# Mutating a minibinder against tRNA (guanine-N(7)-)-methyltransferase

The surface covered by the binder is made mostly of loops and helices, with lysines and arginines scattered among histidines and exposed hydrophobic side chains. It belongs to a tRNA (guanine-N(7)-)-methyltransferase from the Bacteroidota/Chlorobiota group. The 63-residue minibinder meets it with helices 1 and 2.

Target sequence: MGKNKLGRFAENLTFEHVVQPTFTELTQNGLALRGRWNTDFFKRDAPLVLELGCGGGEYTVGLAQLQPEKNYIGVDIKGARIWRGAKTAKELGLHNVGFLRTHVDHILRCFGPQEVSEIWLTFSDPQIGKARKRLTSPLFLARYKEILKPGGLIHLKTDSPLLYEYTLEQIAEHKLPIHEQSDNVYTDLVHRVPPQEQAVLNIRTYYERMWLEEGRTIHYVRFGM

Starting binder: NEEEFEYFKEYYPDQKEYFREYYEDEGGSPAVLEDFKAYLRSLPEEYRQYLSEIDEEFEELLQ

Modelled complex:
């Protein structure tokens, strides 16, 4: 293990806005913060928004800056990614953002019924040949339905036409309402939405910059449960 | 119940892969390994019997 990686993990332990549950905790009783994020972690009643697979936290932090009236949790399994996001949030003095180091299979153990207002799926793995593992599979959609408030929103932003087409198929099969859809975020959607929404869509991650340099198209859909 | 067990069988390989990824990310931390062992020991007897039959590493992990 590299010296910088170990230092980052040690620093993660010092961040009050980073939560790192154990397997035992999750499997026995669930996260103590389950159902209590607003009251015990943020100490503020506001819409709770998740980014699943937050990477370095660019979207989590960017959303928190642009929409300070909401509370944000970035979820990722990798300690170095959590470190980057948490460090950035601390340097910016943000109080409406936190990070949860766990895998997305445990979200029902981490969030309570109807606790979440919005979920962002940003550049998630398309899981070629493994549809059940996709973050918009029937399994995951059922989990989102449990933790989302009535009227809650799911945002998919992806460079994968496979995942985008699959997600549209799932939306149709489950008869879910589409609130916005675009085959190309940057040549279509950003030009026809209000300025606040333009700013959100223009948040760029490290991976997204790579995909755009390769000439990939970025797709978007926002839908309800 | 039977539905919960069938779900467990389907997603246990993913759980083990996530453990491996987390364990390696932590540099082979003994604490992470002991945490996963505790999880395995906490499973119902039927689940552990199933794992002993299909996971070659299971008996080593319980030591």
């Amino acid at each position: 293990m590299g010296k910088n990686k170990l230092g980052r993990f040690a620093e993660n332990l010092t961040f009050e806005h980073v939560v790192q549950p154990t397997f035992t905790e999750l499997t026995q009783n669930g996260l103590a913060l389950r159902g209590r994020w607003n009251t015990d972690f943020f100490k503020r009643d506001a819409p709770l928004v998740l980014e699943l697979g937050c990477g370095g936290g660019e979207y989590t932090v960017g959303l928190a800056q642009l929409q300070p009236e909401k509370n944000y949790i970035g979820v990722d399994i990798k300690g170095a990614r959590i470190w980057r996001g948490a460090k950035t949030a601390k340097e910016l003095g943000l109080h409406n953002v936190g990070f949860l180091r766990t895998h997305v299979d445990h979200i029902l153990r981490c969030f309570g019924p109807q606790e979440v207002s919005e979920i962002w799926l940003t550049f998630s793995d398309p899981q070629i040949g493994k549809a059940r593992k996709r973050l918009t599979s029937p399994l995951f959609l059922a989990r989102y339905k449990e933790i989302l408030k009535p009227g809650g929103l799911i945002h998919l932003k992806t460079d994968s036409p496979l995942l985008y087409e699959y997600t549209l198929e799932q939306i149709a099969e489950h008869k879910l309402p589409i609130h916005e859809q675009s085959d190309n975020v940057y040549t279509d959607l950003v030009h026809r939405v209000p300025p606040q929404e333009q700013a959100v869509l223009n948040i760029r991650t490290y991976y997204e910059r790579m995909w755009l340099e390769e000439g990939r198209t970025i797709h978007y859909v926002r839908f309800g449960m | 119940n039977e539905e919960e067990f069938e779900y467990f069988k389907e997603y246990y390989p993913d759980q083990k892969e996530y453990f491996r990824e987390y364990y390696e990310d932590e540099g082979g931390s003994p604490a992470v390994l002991e945490d996963f062992k505790a999880y395995l020991r906490s499973l119902p007897e039927e689940y552990r019997q199933y794992l002993s039959e299909i996971d070659e590493e299971f008996e080593e992990l319980l030591q």

All structures here are computer models, and all effects on binding are predicted from them rather than measured. Mutations are made in the binder, each on the baseline, meaning the best design so far.

## 1. Y11L, E21A

The Y11L/E21A mutant is predicted to bind worse than the starting design. In the baseline, binder Tyr11 rests against target Leu139, and binder Glu21 forms a salt bridge with target Lys78. The shorter replacements may weaken either contact, but the mutant cannot be placed reliably on the target, so the cause stays open.

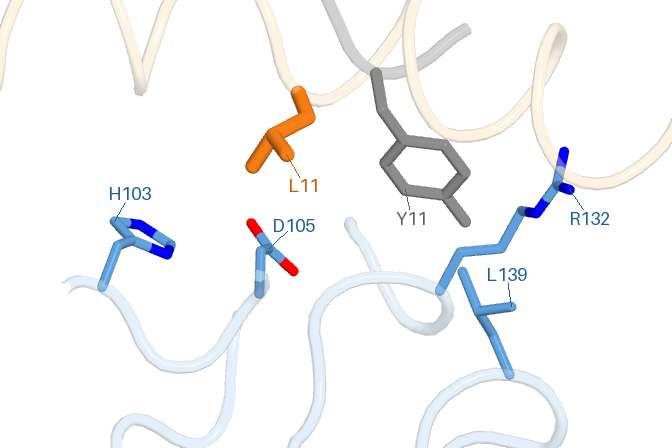
Y11L near target His103, Asp105, Arg132 and Leu139, with the old side chain gray, the new one orange and target residues blue. Here and below, any dashes link polar atoms that lie close in one sampled model; only those that persist from model to model count as bonds in the text.

## 2. Y18R, F19A, D35L

The expected effect of Y18R, F19A and D35L on affinity is detrimental. Binder Tyr18 originally contacts target His103, and binder Phe19 contacts target Phe23. Binder Asp35 hydrogen-bonds to the target backbone at Phe23 and Thr24, which a leucine side chain cannot do. No dependable model of the complex emerges to separate these changes.

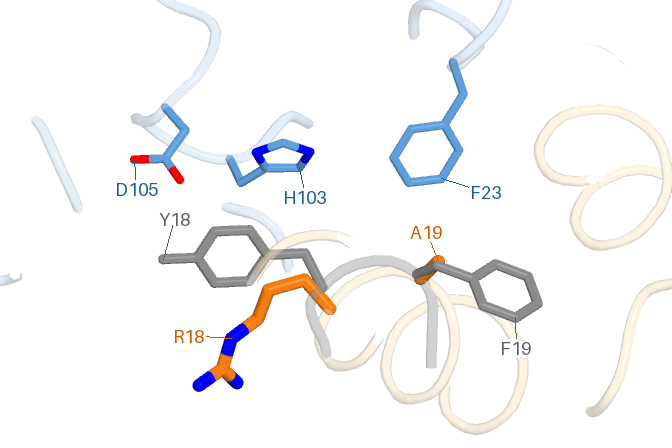
Y18R and F19A laid onto the baseline pose, beside target Phe23, His103 and Asp105.

## 3. E10D, D25R

According to the prediction, E10D with D25R makes the binder worse at holding the target. Baseline Glu10 pairs with target Arg132, and baseline Asp25 with target Lys5 and Arg101. An arginine facing those last two would plausibly be repelled, although the mutant's position is uncertain and E10D may contribute.

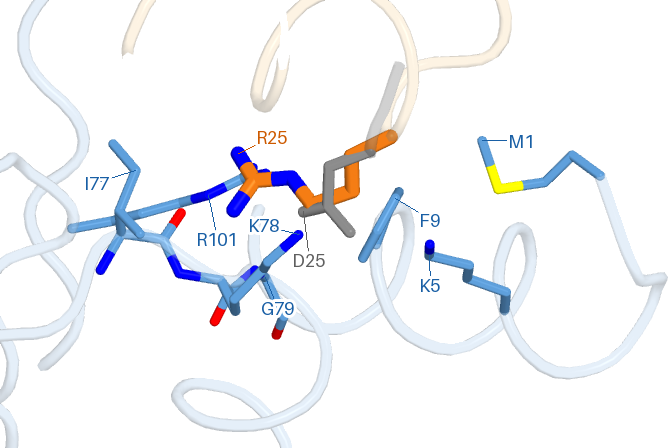
D25R laid onto the baseline pose, near target Lys5, Phe9, Gly79 and Arg101.

## 4. Y7D, Q15M, Y39F

The Y7D/Q15M/Y39F mutant is predicted to bind about as well as the baseline. Binder position 7 gives up its contacts with target Leu139 and Arg143. Binder Met15 trades a hydrogen bond to target His106 for packing against target Phe23, Thr27 and His106, while binder Phe39 keeps the tyrosine's contacts. Gains and losses may cancel, and the baseline stays.

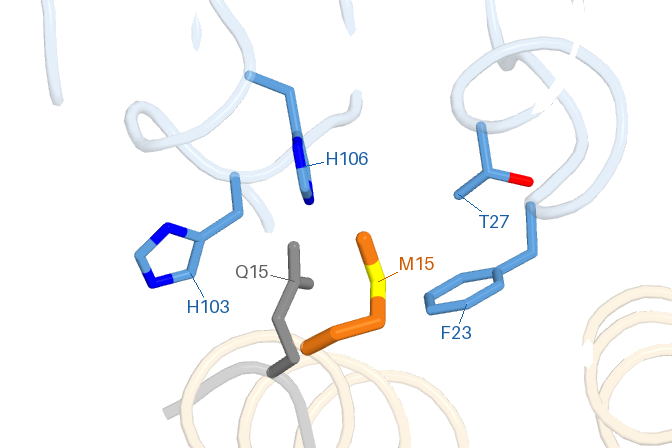
Q15M with target Phe23, Thr27, His103 and His106.

## 5. E10P, E21R

The computed effect of E10P and E21R on affinity is unfavorable. Both remove acids that form salt bridges, with target Arg132 and Lys78 respectively. Proline may also distort helix 1, and arginine may repel the lysine, but the modelled complex is too uncertain to confirm either idea.

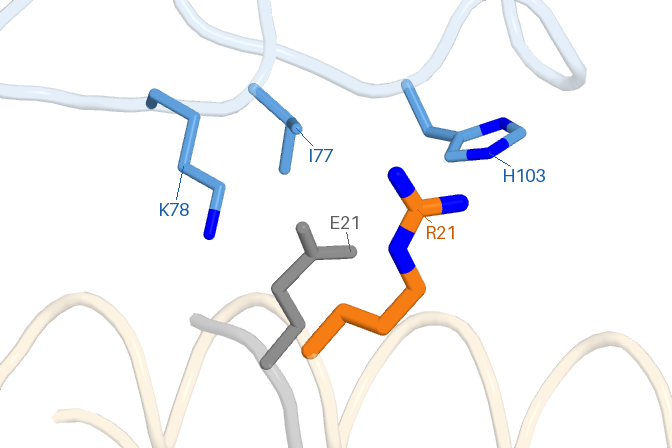
E21R beside target Ile77, Lys78 and His103.

## 6. Y22R, D25E

By prediction, Y22R with D25E makes the binder better at holding the target. Binder Arg22 loses the tyrosine's contact with target Phe23 and lies against target Arg101, a like charge. Binder Glu25 keeps target Phe9 and the Arg101 salt bridge, but lets go of target Lys5 and Gly79.

Elsewhere, binder Glu6 gains packing with target Arg132, and binder Tyr7 with target Asp105 and Phe140, while some hydrogen bonds disappear. These mixed changes do not clearly explain the gain. Both mutations enter the baseline.

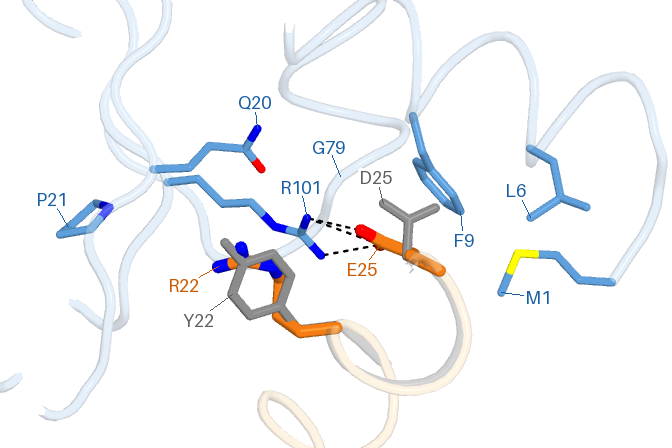
D25E and Y22R, with the old binder laid onto the new pose, near target Phe9, Gln20 and Arg101.

## 7. D14E, Y39F

The D14E/Y39F mutant is predicted to bind far better. Binder Glu14 keeps the salt bridge to target Lys133 and adds a hydrogen bond to target His103, plausibly through its longer reach. Binder Phe39 stays on target Phe23 but leaves Thr27, and binder Glu21 gains packing against target Lys78. Neither mutation is tested alone, so they share the credit, and both are carried forward.

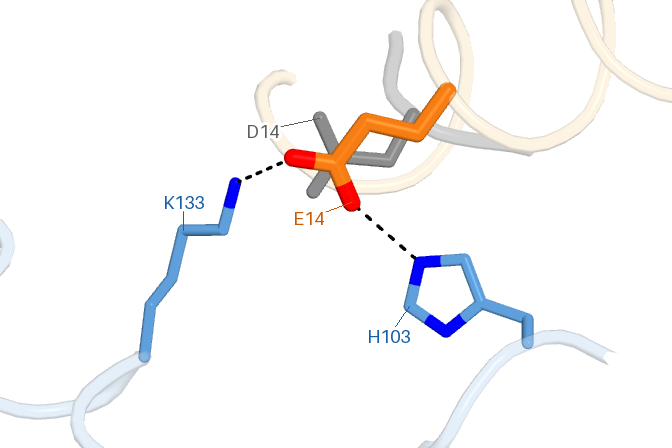
D14E with target His103 and Lys133.

## 8. Y7D, E10D, Q15M

The expected effect of Y7D, E10D and Q15M on affinity is beneficial. Binder Asp7 exchanges the tyrosine's broad packing for a salt bridge with target Arg132. Binder Asp10 preserves the bridge to target Lys130, and binder Met15 settles against target His103 and His106, which glutamine only grazed.

All three join the baseline. Each appeared earlier in a mutant that brought no gain, suggesting that the accompanying residues matter.

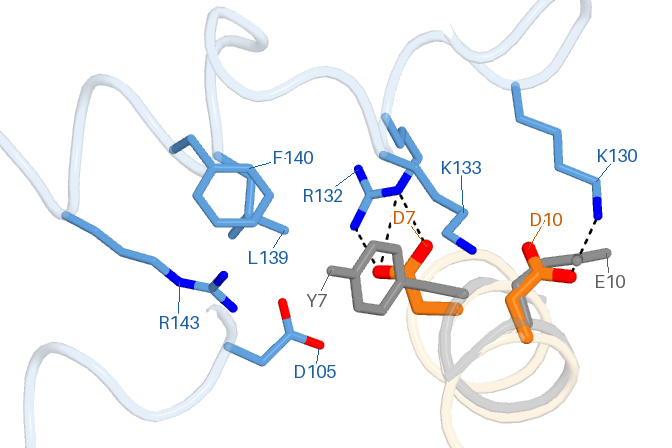
Y7D and E10D near target Lys130, Arg132, Lys133 and Leu139.

## 9. E26D, D35N

According to the prediction, E26D with D35N leaves the binder far worse at holding the target. The shorter binder Asp26 loses target Phe9. Binder Asn35 retains the hydrogen bonds to target Phe23 and Thr24 but loses Thr22, and binder Phe39 slips off target Phe23. Reduced packing on both target rings may be responsible, as may weaker hydrogen bonding by a neutral amide.

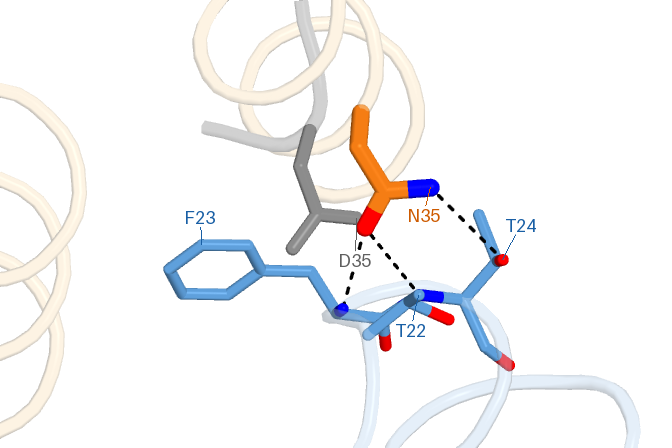
D35N beside target Thr22, Phe23 and Thr24.

## 10. F8Q, A38V

The F8Q/A38V mutant and the baseline are predicted to bind about equally. Binder position 8 has no lasting contact with the target in either form. Binder Val38 sits more fully against target Phe23 and Thr24 than alanine does, but the extra contact brings no evident benefit, and neither mutation is kept.

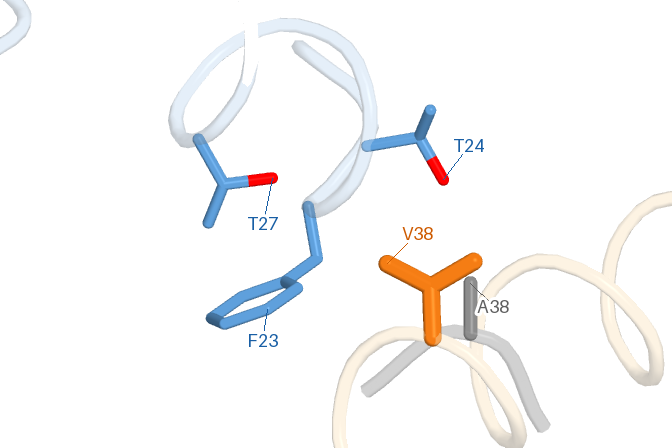
A38V with target Phe23, Thr24 and Thr27.

## 11. D7A, Y11F

The computed effect of D7A and Y11F on affinity is detrimental. Binder Ala7 cannot form the salt bridge to target Arg132, and binder Glu3 loses its bridge too, although binder Asp10 picks one up. Binder Phe11 gains packing with target Lys133 and Phe140 but lacks the hydrogen bond to target His106. The new contacts apparently fail to repay the lost polar ones.

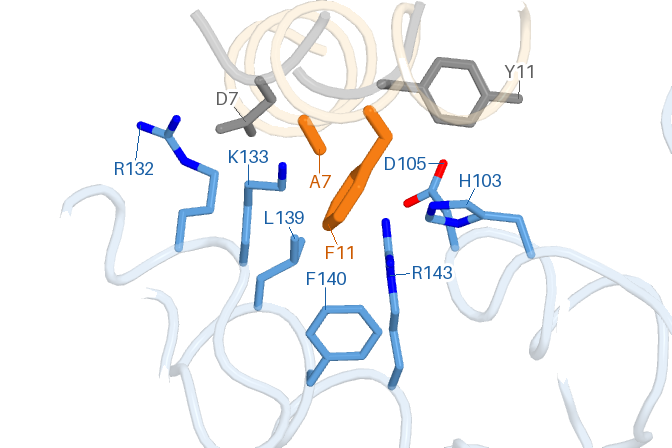
Y11F and D7A near target His103, Asp105, Arg132 and Phe140.

## 12. A38V, E56A

By prediction, A38V with E56A makes the binder no better or worse at holding the target. Binder Val38 again meets target Phe23 and Thr24, while binder position 56, in a loop, has no stable target partner before or after. Together with mutant 10, this suggests that valine is tolerated but adds little. The baseline is unchanged.

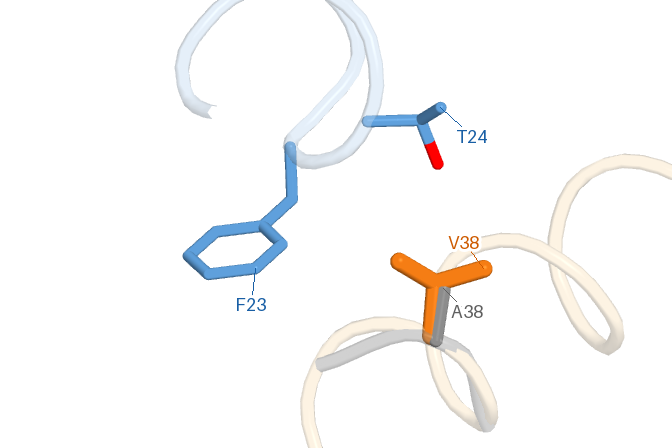
A38V beside target Phe23 and Thr24.

## 13. Y11F, E26D

The Y11F/E26D mutant is expected to bind less well. Binder Phe11 still lies against target His103 and Asp105, but the hydrogen bond to target His106 disappears with the hydroxyl. Binder Asp26 again falls short of target Phe9. Either loss could matter, conservative as both substitutions look.

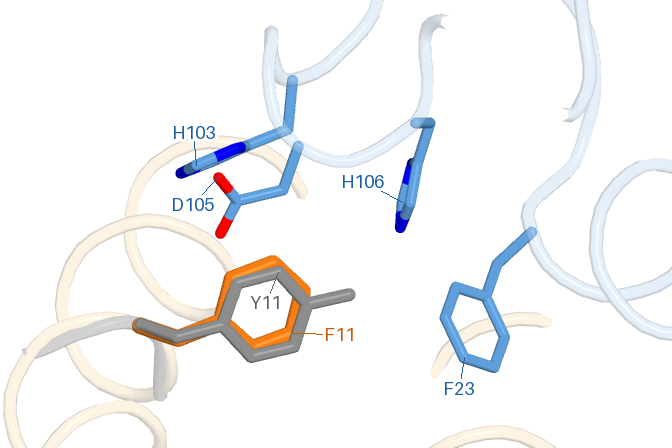
Y11F with target Phe23, His103, Asp105 and His106.

## 14. E14D, F19Y, E26L

The predicted effect of E14D, F19Y and E26L on affinity is unfavorable. Binder Asp14 keeps the hydrogen bond to target His103 but loses the salt bridge to target Lys133, suggesting that glutamate spans the two more easily. Binder Tyr19 only brushes target Phe23, and binder Leu26 contacts target Leu13 instead of Phe9. Any of these could contribute.

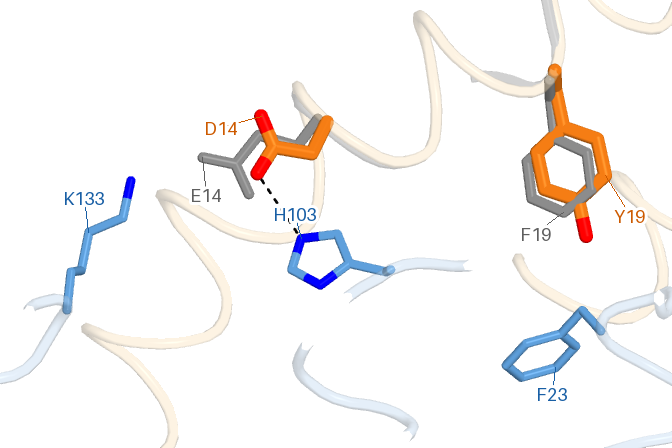
E14D and F19Y near target Phe23, His103 and Lys133.

## 15. E14H, E17M, D35A

According to the prediction, E14H, E17M and D35A make the binder far worse at holding the target. Baseline Glu17 hardly reaches target Lys78, whereas baseline Glu14 engages target His103 and Lys133, and baseline Asp35 bonds to target Phe23 and Thr24. Losing the latter two acids seems the likelier cause, but no reliable bound arrangement is available to check.

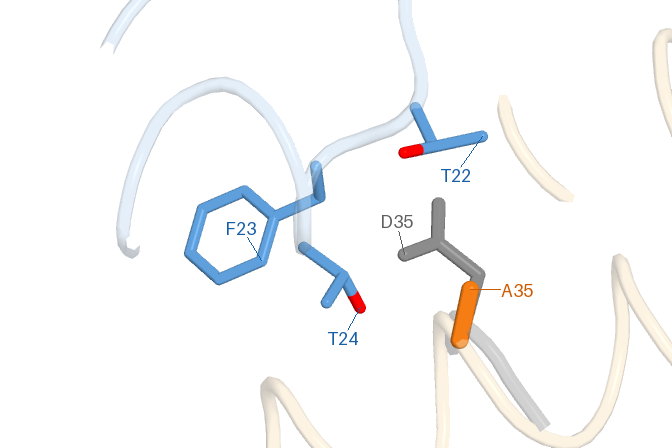
D35A laid onto the baseline pose, beside target Thr22, Phe23 and Thr24.

## 16. Y18D, F19Y

The Y18D/F19Y mutant is predicted to bind worse. Binder Asp18 gains a salt bridge to target Arg101 but forfeits the tyrosine's hydrogen bond to the backbone of target Pro21. Binder Tyr19 remains on target Phe23. Farther along the helix, binder Glu3 and Asp7 both lose target Arg132, and Asp7 now pairs with target Arg143, close to the like-charged target Asp105. The cost may therefore extend beyond the mutated site.

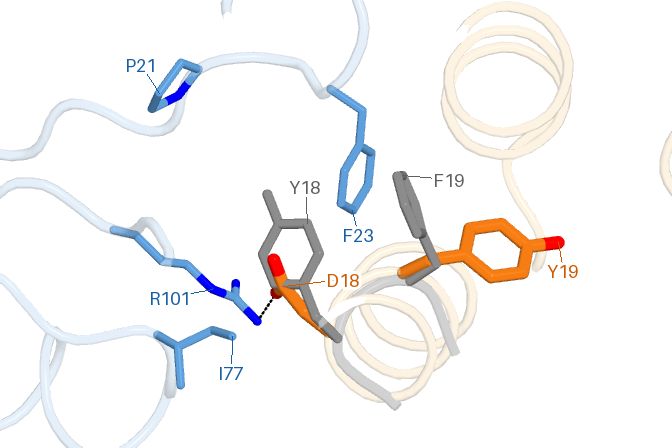
Y18D and F19Y with target Pro21, Phe23, Ile77 and Arg101.

## The resulting design

The best design is mutant 8, which carries Y7D, E10D, D14E, Q15M, Y22R, D25E and Y39F. It is predicted to bind far better than the start, and its interface is modelled with confidence.

Final binder: NEEEFEDFKDYYPEMKEYFRERYEEEGGSPAVLEDFKAFLRSLPEEYRQYLSEIDEEFEELLQ

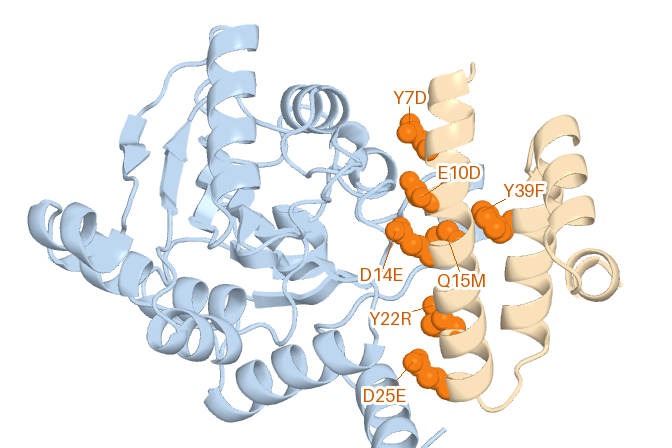
The final complex, with the target pale blue, the binder pale orange and side chains that differ from the start as orange spheres.

## What this target wants

The predictions favor acids along binder helix 1, facing the target's basic residues. Binder Glu3 and Asp7 pair with target Arg132, binder Asp10 with target Lys130, and binder Glu21 and Glu25 with the target's Lys78/Arg101 patch. Length appears to count: glutamate at binder position 14 spans target His103 and Lys133, and at position 26 it reaches target Phe9.

Among these acids, the favored binder has tyrosines at 11 and 18 that both pack and hydrogen-bond, and a methionine at 15 against the target histidines. Binder Phe19 and Phe39 cover target Phe23, while binder Asp35 holds the neighboring target backbone.

The predictions argue against reversing the charge at binder positions 21 or 25, putting proline in helix 1, shortening Glu14 or Glu26, or replacing Tyr11, Tyr18, Phe19 or especially Asp35, which is changed in both of the largest predicted losses. Since every mutant combines mutations, these preferences for single positions remain inferences.